The target is Thioredoxin domain-containing protein 17, from Endopterygota: MVVTHNVKGYDEFTKKMEELENGDEPVHVLFSGGKDEKGESWCPYCVKAEPVIHDALKKAPGNSHFVHVDVGERAYWKDLNCPFRKDPNTHLIFLPTLLRWKRPQRLDGERCSNQDLVEMMFEDED

The starting binder is an antibody Fv: VH: QVQLQQSGSELVRPGASVKLSCKASGYDDDAGSMHWVKQRPGQGLEWIGTISPLDESSYYDEKFKNKATLTVDTSSSTAFMQLSSLTSEDSAVYFCTREGDDKGNPGYALYWGQGTLVTVSA VL: QAVVTQESALTTSPGETVTLTCRSSTGKVTRRLQANWVQEKPDHFFTGLIGDRFKPTPGVPARFSGSLIGHKAALTITGAQTEDESVYFCALPHFLPRVFGGGTKLTVL

Co-folded model of the target and the binder:
């Protein structure tokens, strides 16, 4: 049973990650561009990746956490001073980015649309 | 089938700027980001930065964020890198390289341009 | 920041099997953390050899294969040929920063 969290913006993201900091379960985080009123992200690779990641979550370890982060608007993300890009725990380059929290493993861009790679990210090899 | 054609060599003066181009052909419109790489004679590869042609976002290595500016023209499938305030340290061959796709050829730096020689000479 | 480490140089002979390795300072290379391999031939001719999931780029000769050996990525050339004399770069795109290794100069004598 994967516990899913949805946060929007940098403040909610940091608060959520602080709440999860002391747990022992795996935490995976997906960073996506913000969604319009129809629920579709301005980020084309994020749109492509979302169904792949949701399907792959069915194979994630039980009791793991999945945090879906809405990064905000395109202009905010493109600013090189964007907090998500500068955060020492993420150093984001691309959207989408799927990472395992506090581990070096990540997928970004079109790789987040590769079913095999995404499923591998959710595997508990450690 | 995927091809990256870079613009021709440049001979420029210190302090000038140059804009290099990289035209992509033979790829899926969902193709991955374009990366730029610097190679000085007898040296390894330095990653400069990347730009996504789909959302036009860019990211730079700290060493190059005040040197390089990456842009794209999606209608012509061409990526650009402008190098500013040129010095002799900027003399190098510059490559564009493109990620593969998730359908057949996944990978980070699968397709490479032929390189553009930039020579900064007084 | 991650450092991607490769052998600086290796020497082999035609027909021999040679293996190049690649490691990261920040983590172990695993099947989840896949390596890519790039060849530089003379006159700055770069081609991708091995992509994600050890998949050879189309047109790459069958003698080239990617694998894992312990916590390192490996590129194996089975039956090396004189035209394989090149510099080989490893990339570990699942680590930050996005970097290439220093390259391995392969000499085939």
């Amino acid at each position: 049973m994967v516990v899913t969290h949805n946060v929007k913006g940098y403040d909610e993201f940091t608060k959520k990650m602080e709440e999860l900091e002391n747990g022992d379960e795996p935490v995976h985080v997906l960073f996506s561009g913000g969604k319009d009123e129809k629920g579709e992200s301005w980020c084309p690779y994020c749109v492509k990746a979302e169904p792949v990641i949701h399907d792959a979550l069915k194979k994630a370890p039980g009791n793991s956490h999945f945090v879906h982060v809405d990064v905000g608007e395109r202009a905010y993300w493109k600013d090189l001073n964007c907090p998500f890009r500068k955060d020492p725990n993420t150093h984001l380059i691309f959207l989408p980015t799927l990472l395992r929290w506090k581990r070096p493993q990540r997928l970004d861009g079109e790789r987040c649309s590769n079913q095999d790679l995404v499923e591998m990210m959710f595997e508990d090899e450690d | 089938q995927v091809q990256l054609q870079q613009s021709g060599s440049e001979l420029v003066r210190p302090g000038a700027s140059v804009k290099l181009s990289c035209k992509a052909s033979g790829y899926d419109d969902d193709a991955g980001s374009m990366h730029w790489v610097k190679q000085r004679p007898g040296q390894g590869l330095e990653w400069i930065g990347t730009i996504s042609p789909l959302d036009e976002s860019s990211y730079y290595d700290e060493k190059f964020k005040n040197k390089a500016t990456l842009t794209v023209d999606t209608s012509s499938s061409t990526a650009f890198m402008q190098l500013s305030s040129l010095t002799s340290e900027d003399s190098a061959v510059y490559f564009c390289t493109r990620e593969g796709d998730d359908k057949g050829n996944p990978g980070y730096a699968l397709y490479w341009g032929q390189g553009t020689l930039v020579t900064v000479s007084a | 920041q991650a450092v991607v480490t490769q052998e600086s140089a290796l020497t082999t002979s035609p027909g021999e099997t040679v293996t190049l390795t690649c490691r990261s300072s920040t983590g172990k290379v695993t099947r989840r953390l896949q390596a890519n391999w790039v060849q530089e031939k003379p006159d700055h001719f770069f081609t991708g050899l091995i992509g994600d999931r050890f998949k050879p780029t189309p047109g790459v000769p069958a003698r080239f294969s990617g694998s894992l050996i312990g916590h390192k990525a490996a590129l194996t050339i089975t039956g090396a040929q004189t035209e394989d004399e090149s510099v080989y770069f490893c990339a570990l795109p699942h680590f930050l920063p996005r970097v290439f290794g220093g390259g391995t100069k392969l000499t085939v004598l």

The site combines a largely hydrophobic patch (Pro44, Tyr45, Ile93, Phe94) with a more charged stretch running through Glu110, Arg111 and Asp116 to Leu117 and Met120. Antibody residues are always marked heavy-chain or light-chain and numbered sequentially along each chain; unmarked residues belong to the target. Every structure and outcome here is computed, not measured in an assay. Each mutant is built on and compared with the best design so far, called the reference.

What happens with heavy-chain L54T and Y59V plus light-chain P93I? The mutant scores about level with the reference, which stays. In CDR-H2, the threonine keeps Tyr45 but loses Pro44, while the valine touches Phe94 as well as Ile93. The CDR-L3 isoleucine rests against Arg111, as the proline did. The gains and losses may simply cancel.

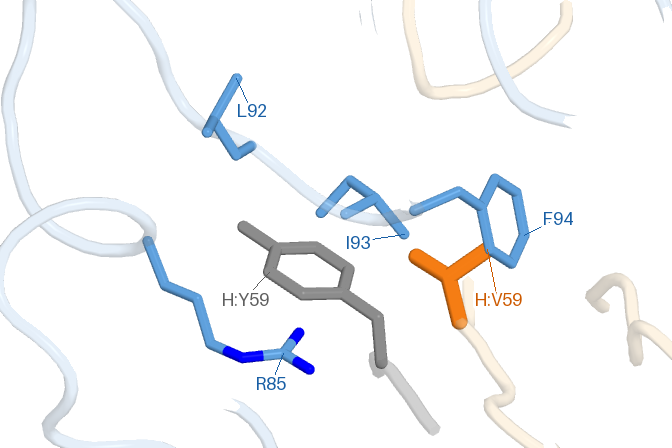
Heavy-chain Y59V near Ile93 and Phe94, with the old side chain gray, the new one orange and target residues blue. The close-ups each come from a single predicted structure, whose polar contacts are dashed; the discussion ignores those that don't recur across predictions.

How do light-chain P93Q and F95G fare together? They come out ahead in the prediction and become the reference. Both CDR-L3 positions give up contact: the glutamine only grazes Arg111, and the glycine loses the phenylalanine's hold on Pro104. But the antibody shifts, so that heavy-chain Ser33 hydrogen-bonds to Glu110, heavy-chain Ser52 meets Tyr45, and heavy-chain Asp102 escapes the like charge of Glu110. The benefit probably lies in this new seating, though neither mutation can be credited alone.

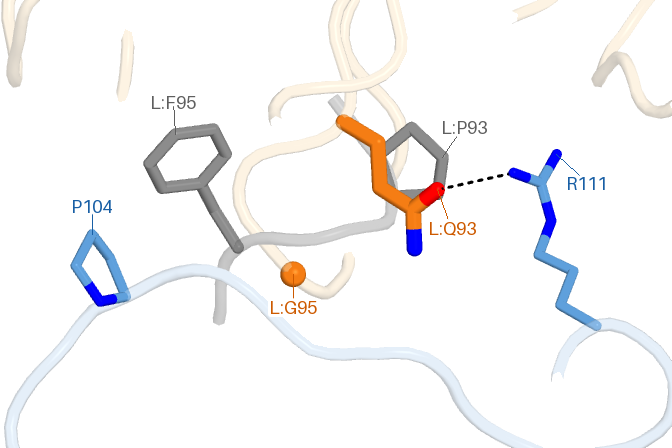
Light-chain F95G and P93Q with Pro104 and Arg111.

What about heavy-chain T50I and P106T? This pair is expected to be a weaker binder. The original threonine lay against Phe94 and the CDR-H3 proline against Asn114 and Leu117; their replacements just brush Ile93 and Arg111, respectively. The pose moves, costing heavy-chain Ser33 its side-chain bond to Glu110. Adding a hydrophobic residue near a hydrophobic patch does not guarantee that they meet.

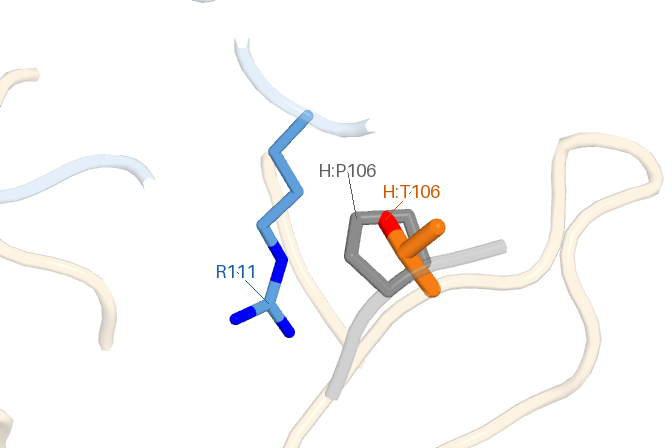
Heavy-chain P106T near Arg111, with the old binder laid onto the new pose.

Where do heavy-chain K103T and light-chain R32S land? They score below the reference. The CDR-H3 change trades no lasting contact for a faint one with Lys48. In CDR-L1, the arginine's bonds to the backbone of Met120, Glu123 and Asp124 give way to serine bonds with Arg100, Gln105 and Glu125. The antibody also shifts, breaking the links from CDR-H1 to Tyr45 and Glu110, which may be the greater cost.

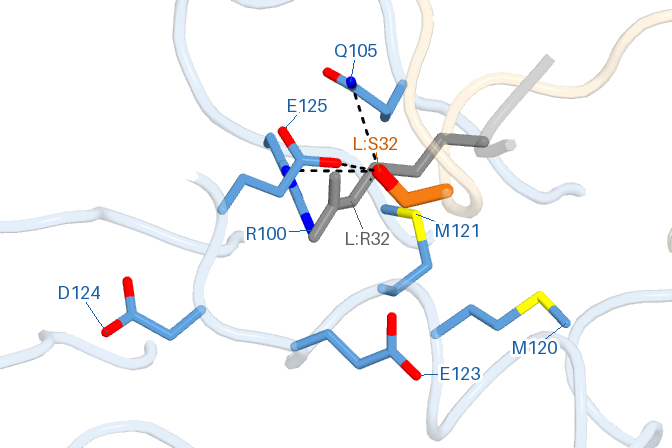
Light-chain R32S with Arg100, Gln105, Met120 and Glu125.

What do heavy-chain A31Q and G32S do alongside light-chain Q34L? The mutant falls far behind in the prediction, with no reliable placement on the target. In the reference, the CDR-H1 alanine bonds to Tyr45 through its backbone, the glycine skims Glu110, and the light-chain glutamine skims Leu117 and Met120. Larger side chains might disturb the close approach of CDR-H1, but the effects cannot be separated.

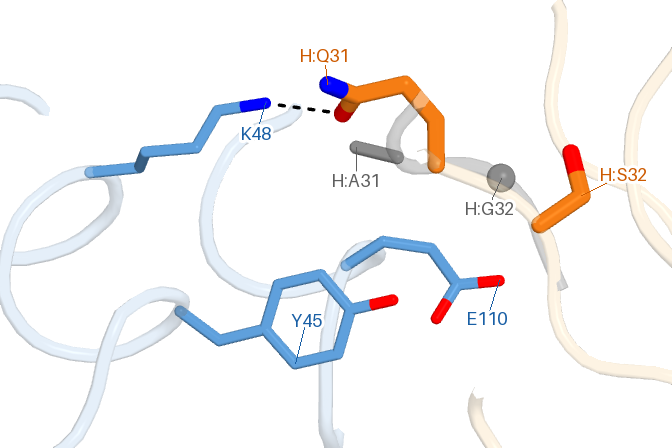
Heavy-chain A31Q and G32S with Tyr45, Lys48 and Glu110.

And heavy-chain A31Q with light-chain R32S and R53T? This is expected to be a much weaker binder, and its pose is uncertain. Besides altering the alanine at Tyr45, it removes arginines that reached Met120. The one in CDR-L2 also covered Leu117 and bonded to the backbone of Asp116, a span that threonine is probably too short to match.

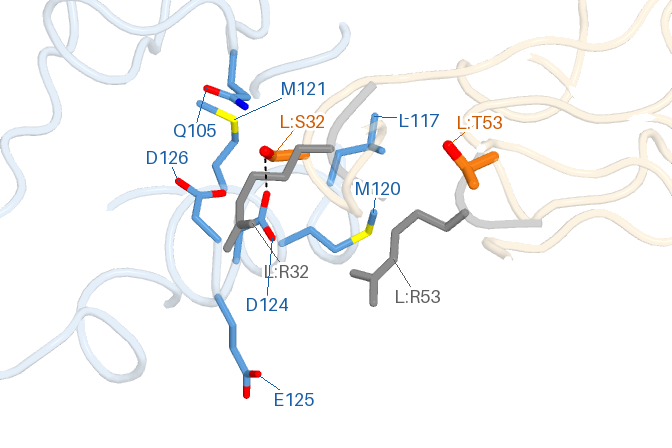
Light-chain R32S and R53T with Gln105, Leu117 and Met120.

What does heavy-chain S33E do alone? It scores far below the reference and yields no dependable complex. The serine bonded to Glu110 through both backbone and side chain. Glutamate replaces a small hydrogen-bond donor with a longer, negative group, so repulsion from Glu110 and crowding are likely explanations.

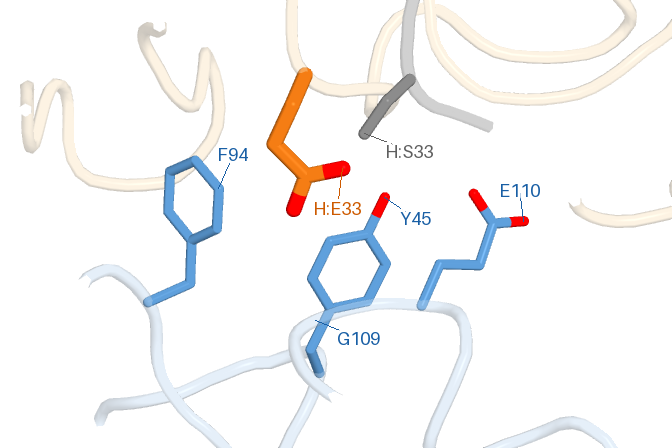
Heavy-chain S33E with Tyr45, Phe94 and Glu110.

How does the heavy-chain trio G32S, Y59L and Y108F perform? It comes out far behind in the prediction, without a trustworthy pose. The tyrosine in CDR-H2 lay across Ile93 and Phe94, while the glycine and the CDR-H3 tyrosine only brushed Glu110 and Arg111, respectively. Valine at heavy-chain position 59 was tolerated in an earlier combination, so losing that ring is not an obvious explanation. G32S recurs, but is not isolated.

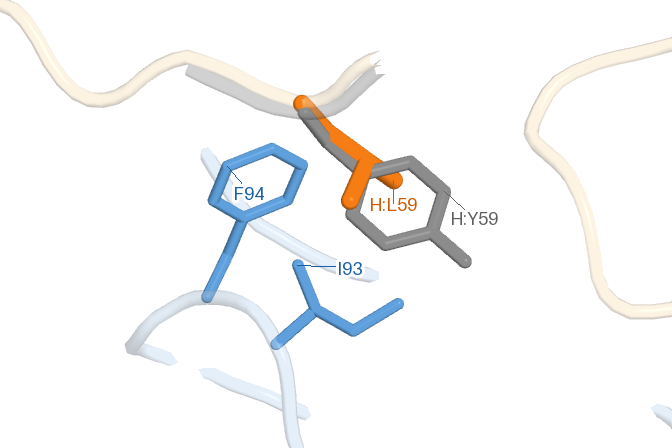
Heavy-chain Y59L near Ile93 and Phe94, with the mutant laid onto the reference pose.

What is the effect of heavy-chain S52D? The mutant is expected to bind much more weakly, and no convincing pose emerges. The CDR-H2 serine sat against Tyr45. An aspartate there would probably have to shed water beside an aromatic ring, with the negative Glu110 nearby.

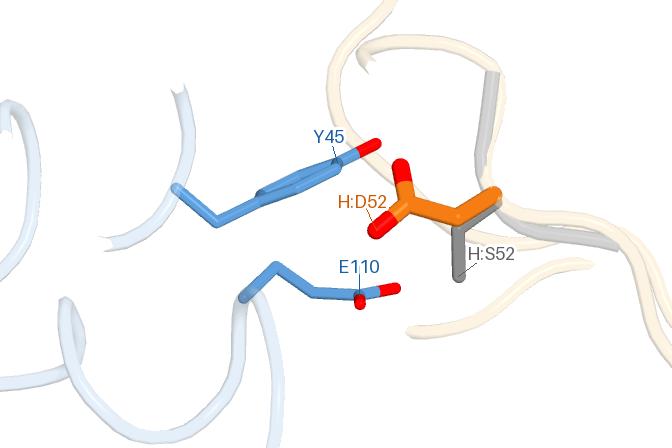
Heavy-chain S52D near Tyr45 and Glu110, with the mutant laid onto the reference pose.

What comes of heavy-chain S33G, L54W and Y59D? They score far below the reference, leaving the placement unresolved. Glycine removes the hydroxyl that bonded to Glu110. Tryptophan adds bulk where leucine fitted against Pro44, Tyr45 and Lys48, and aspartate brings charge to Ile93 and Phe94. Any of these could be responsible.

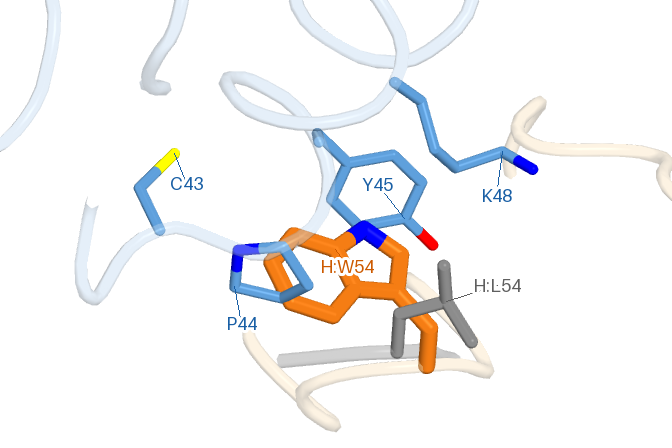
Heavy-chain L54W near Pro44, Tyr45 and Lys48, with the mutant laid onto the reference pose.

How about heavy-chain A31M and G32R? The pair ends up far behind in the prediction, with no settled pose. Arginine might seem a natural partner for Glu110, which the glycine grazed. Yet the loop here grips Tyr45 through the alanine's backbone, and long side chains may not fit that arrangement.

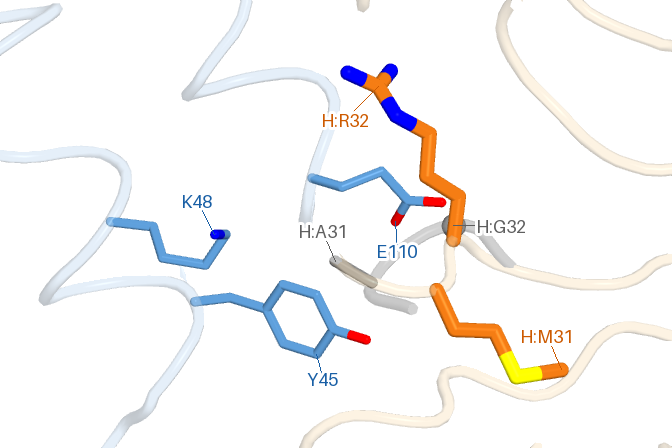
Heavy-chain A31M and G32R near Tyr45, Lys48 and Glu110, with the mutant laid onto the reference pose.

Where does heavy-chain S58T with P106V and light-chain L33Y leave things? The mutant scores far below the reference and cannot be placed reliably. The serine hardly reached Phe94 and the leucine had no lasting contact, but the proline rested on Asn114 and Leu117. Both mutants lacking this proline lose ground, hinting that its ring shapes CDR-H3, although both carry other mutations.

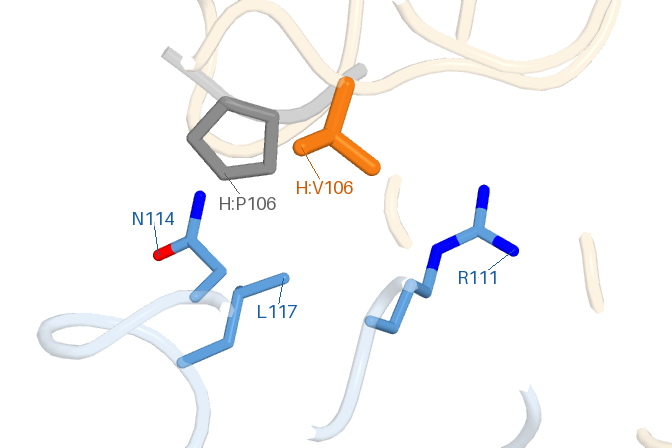
Heavy-chain P106V with Arg111, Asn114 and Leu117.

What does heavy-chain G32N do by itself? It is expected to be a weaker binder. The asparagine brushes Tyr45 as well as Glu110, but neighbouring CDR-H2 loses contacts with Pro44 and Tyr45, including a backbone hydrogen bond. Every mutant replacing this glycine has fallen behind, suggesting that its small size or flexibility lets the loops sit properly.

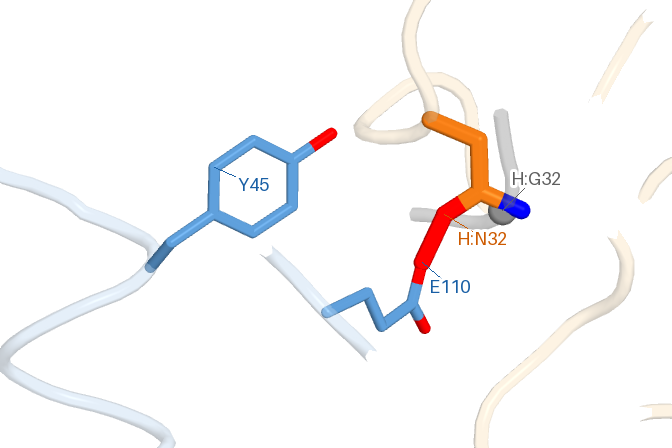
Heavy-chain G32N with Tyr45 and Glu110.

What happens when heavy-chain S52L and L54I join light-chain R32S? The mutant comes out ahead in the prediction and becomes the reference. The new leucine reaches Phe94 as well as Tyr45, plausibly suiting a greasy surface where aspartate fared badly. The isoleucine lets go of Lys48 but keeps Pro44, Tyr45 and the backbone bond. The light-chain serine swaps the arginine's bonds to the target backbone for bonds with Arg100 and Glu125. Since R32S also appeared in losing mutants, CDR-H2 is a tempting but unproven source of the gain.

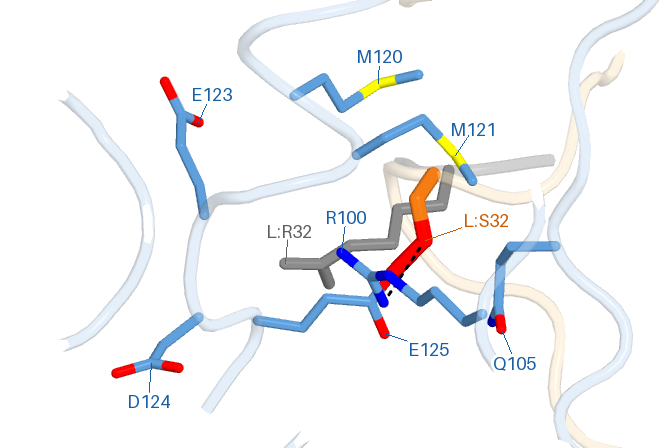
Light-chain R32S with Arg100, Gln105, Met120 and Glu125.

What does heavy-chain D55E change? It scores above the reference and takes its place. The aspartate touched Pro44 and Tyr45; the glutamate keeps Tyr45 and gains a hydrogen bond from its own backbone to Lys78. Heavy-chain Leu52 now reaches Gly109 too, while CDR-L1 loses some contacts. With the charge unchanged, the extra length may help CDR-H2 settle.

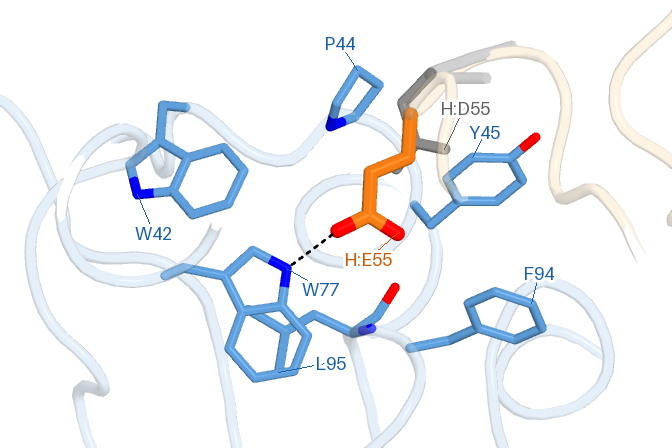
Heavy-chain D55E with Trp42, Pro44, Tyr45 and Trp77.

How does heavy-chain Y108T compare? It is expected to bind more weakly than the reference. By now this CDR-H3 tyrosine leans on Asn114 and hydrogen-bonds to Asp116, whereas the shorter threonine bonds to Arg111 instead. Heavy-chain Pro106 loses its contacts with Glu110 and Arg111 and its bond to Asn114, and heavy-chain Glu99 comes close to the like-charged Glu110. The tyrosine's reach seems to keep the loop in position.

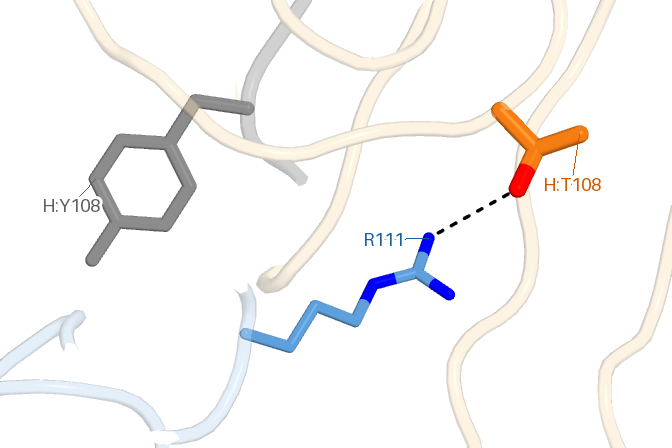
Heavy-chain Y108T near Arg111, with the old binder laid onto the new pose.

And what of heavy-chain D101Y? It comes out behind in the prediction. The CDR-H3 aspartate had no lasting contact, and the tyrosine both touches and hydrogen-bonds to Asn114. However, heavy-chain Glu55 loses Lys78, and heavy-chain Pro106 loses Glu110 and Arg111. The new contact apparently costs more elsewhere than it adds.

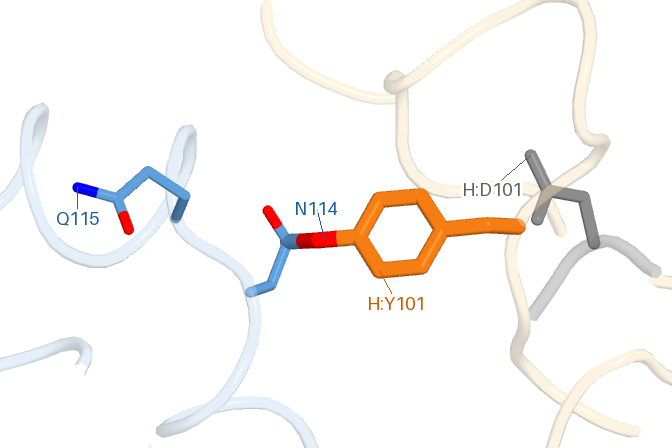
Heavy-chain D101Y with Asn114 and Gln115.

The best design carries heavy-chain S52L, L54I and D55E with light-chain R32S, P93Q and F95G. It scores far above the start, with a confidently modelled interface.

Its sequence is: VH: QVQLQQSGSELVRPGASVKLSCKASGYDDDAGSMHWVKQRPGQGLEWIGTILPIEESSYYDEKFKNKATLTVDTSSSTAFMQLSSLTSEDSAVYFCTREGDDKGNPGYALYWGQGTLVTVSA VL: QAVVTQESALTTSPGETVTLTCRSSTGKVTRSLQANWVQEKPDHFFTGLIGDRFKPTPGVPARFSGSLIGHKAALTITGAQTEDESVYFCALQHGLPRVFGGGTKLTVL

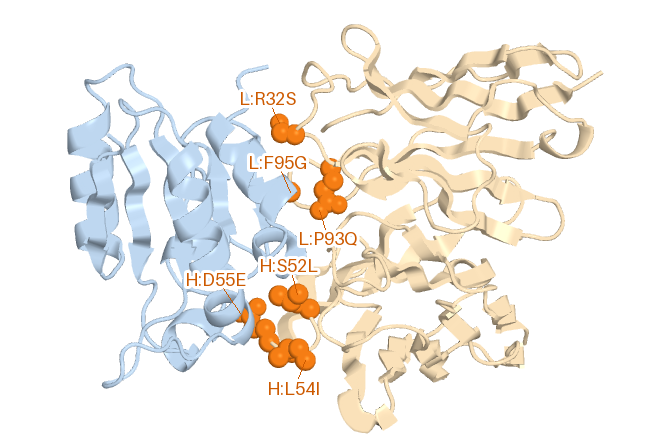
The final complex, with the target pale blue, the binder pale orange and side chains that differ from the start as orange spheres.

For this target, the predictions favor hydrophobic cover over Pro44, Tyr45, Ile93 and Phe94, supplied by heavy-chain Leu52, Ile54 and Tyr59 and light-chain Leu96, with heavy-chain Glu55 at the edge. They favor small residues in CDR-H1: heavy-chain Ala31 bonding its backbone to Tyr45, glycine next, and Ser33 donating to Glu110. On the charged side, heavy-chain Glu99 and light-chain Asp52 pair with Arg111, and light-chain Arg53 with Asp116, although these pairings were never tested in isolation. Heavy-chain Pro106 and Tyr108 look worth keeping against Asn114.

The predictions argue against acids at heavy-chain positions 33 and 52, added bulk at heavy-chain positions 31 and 32, and any new contact that unseats the neighbouring loops.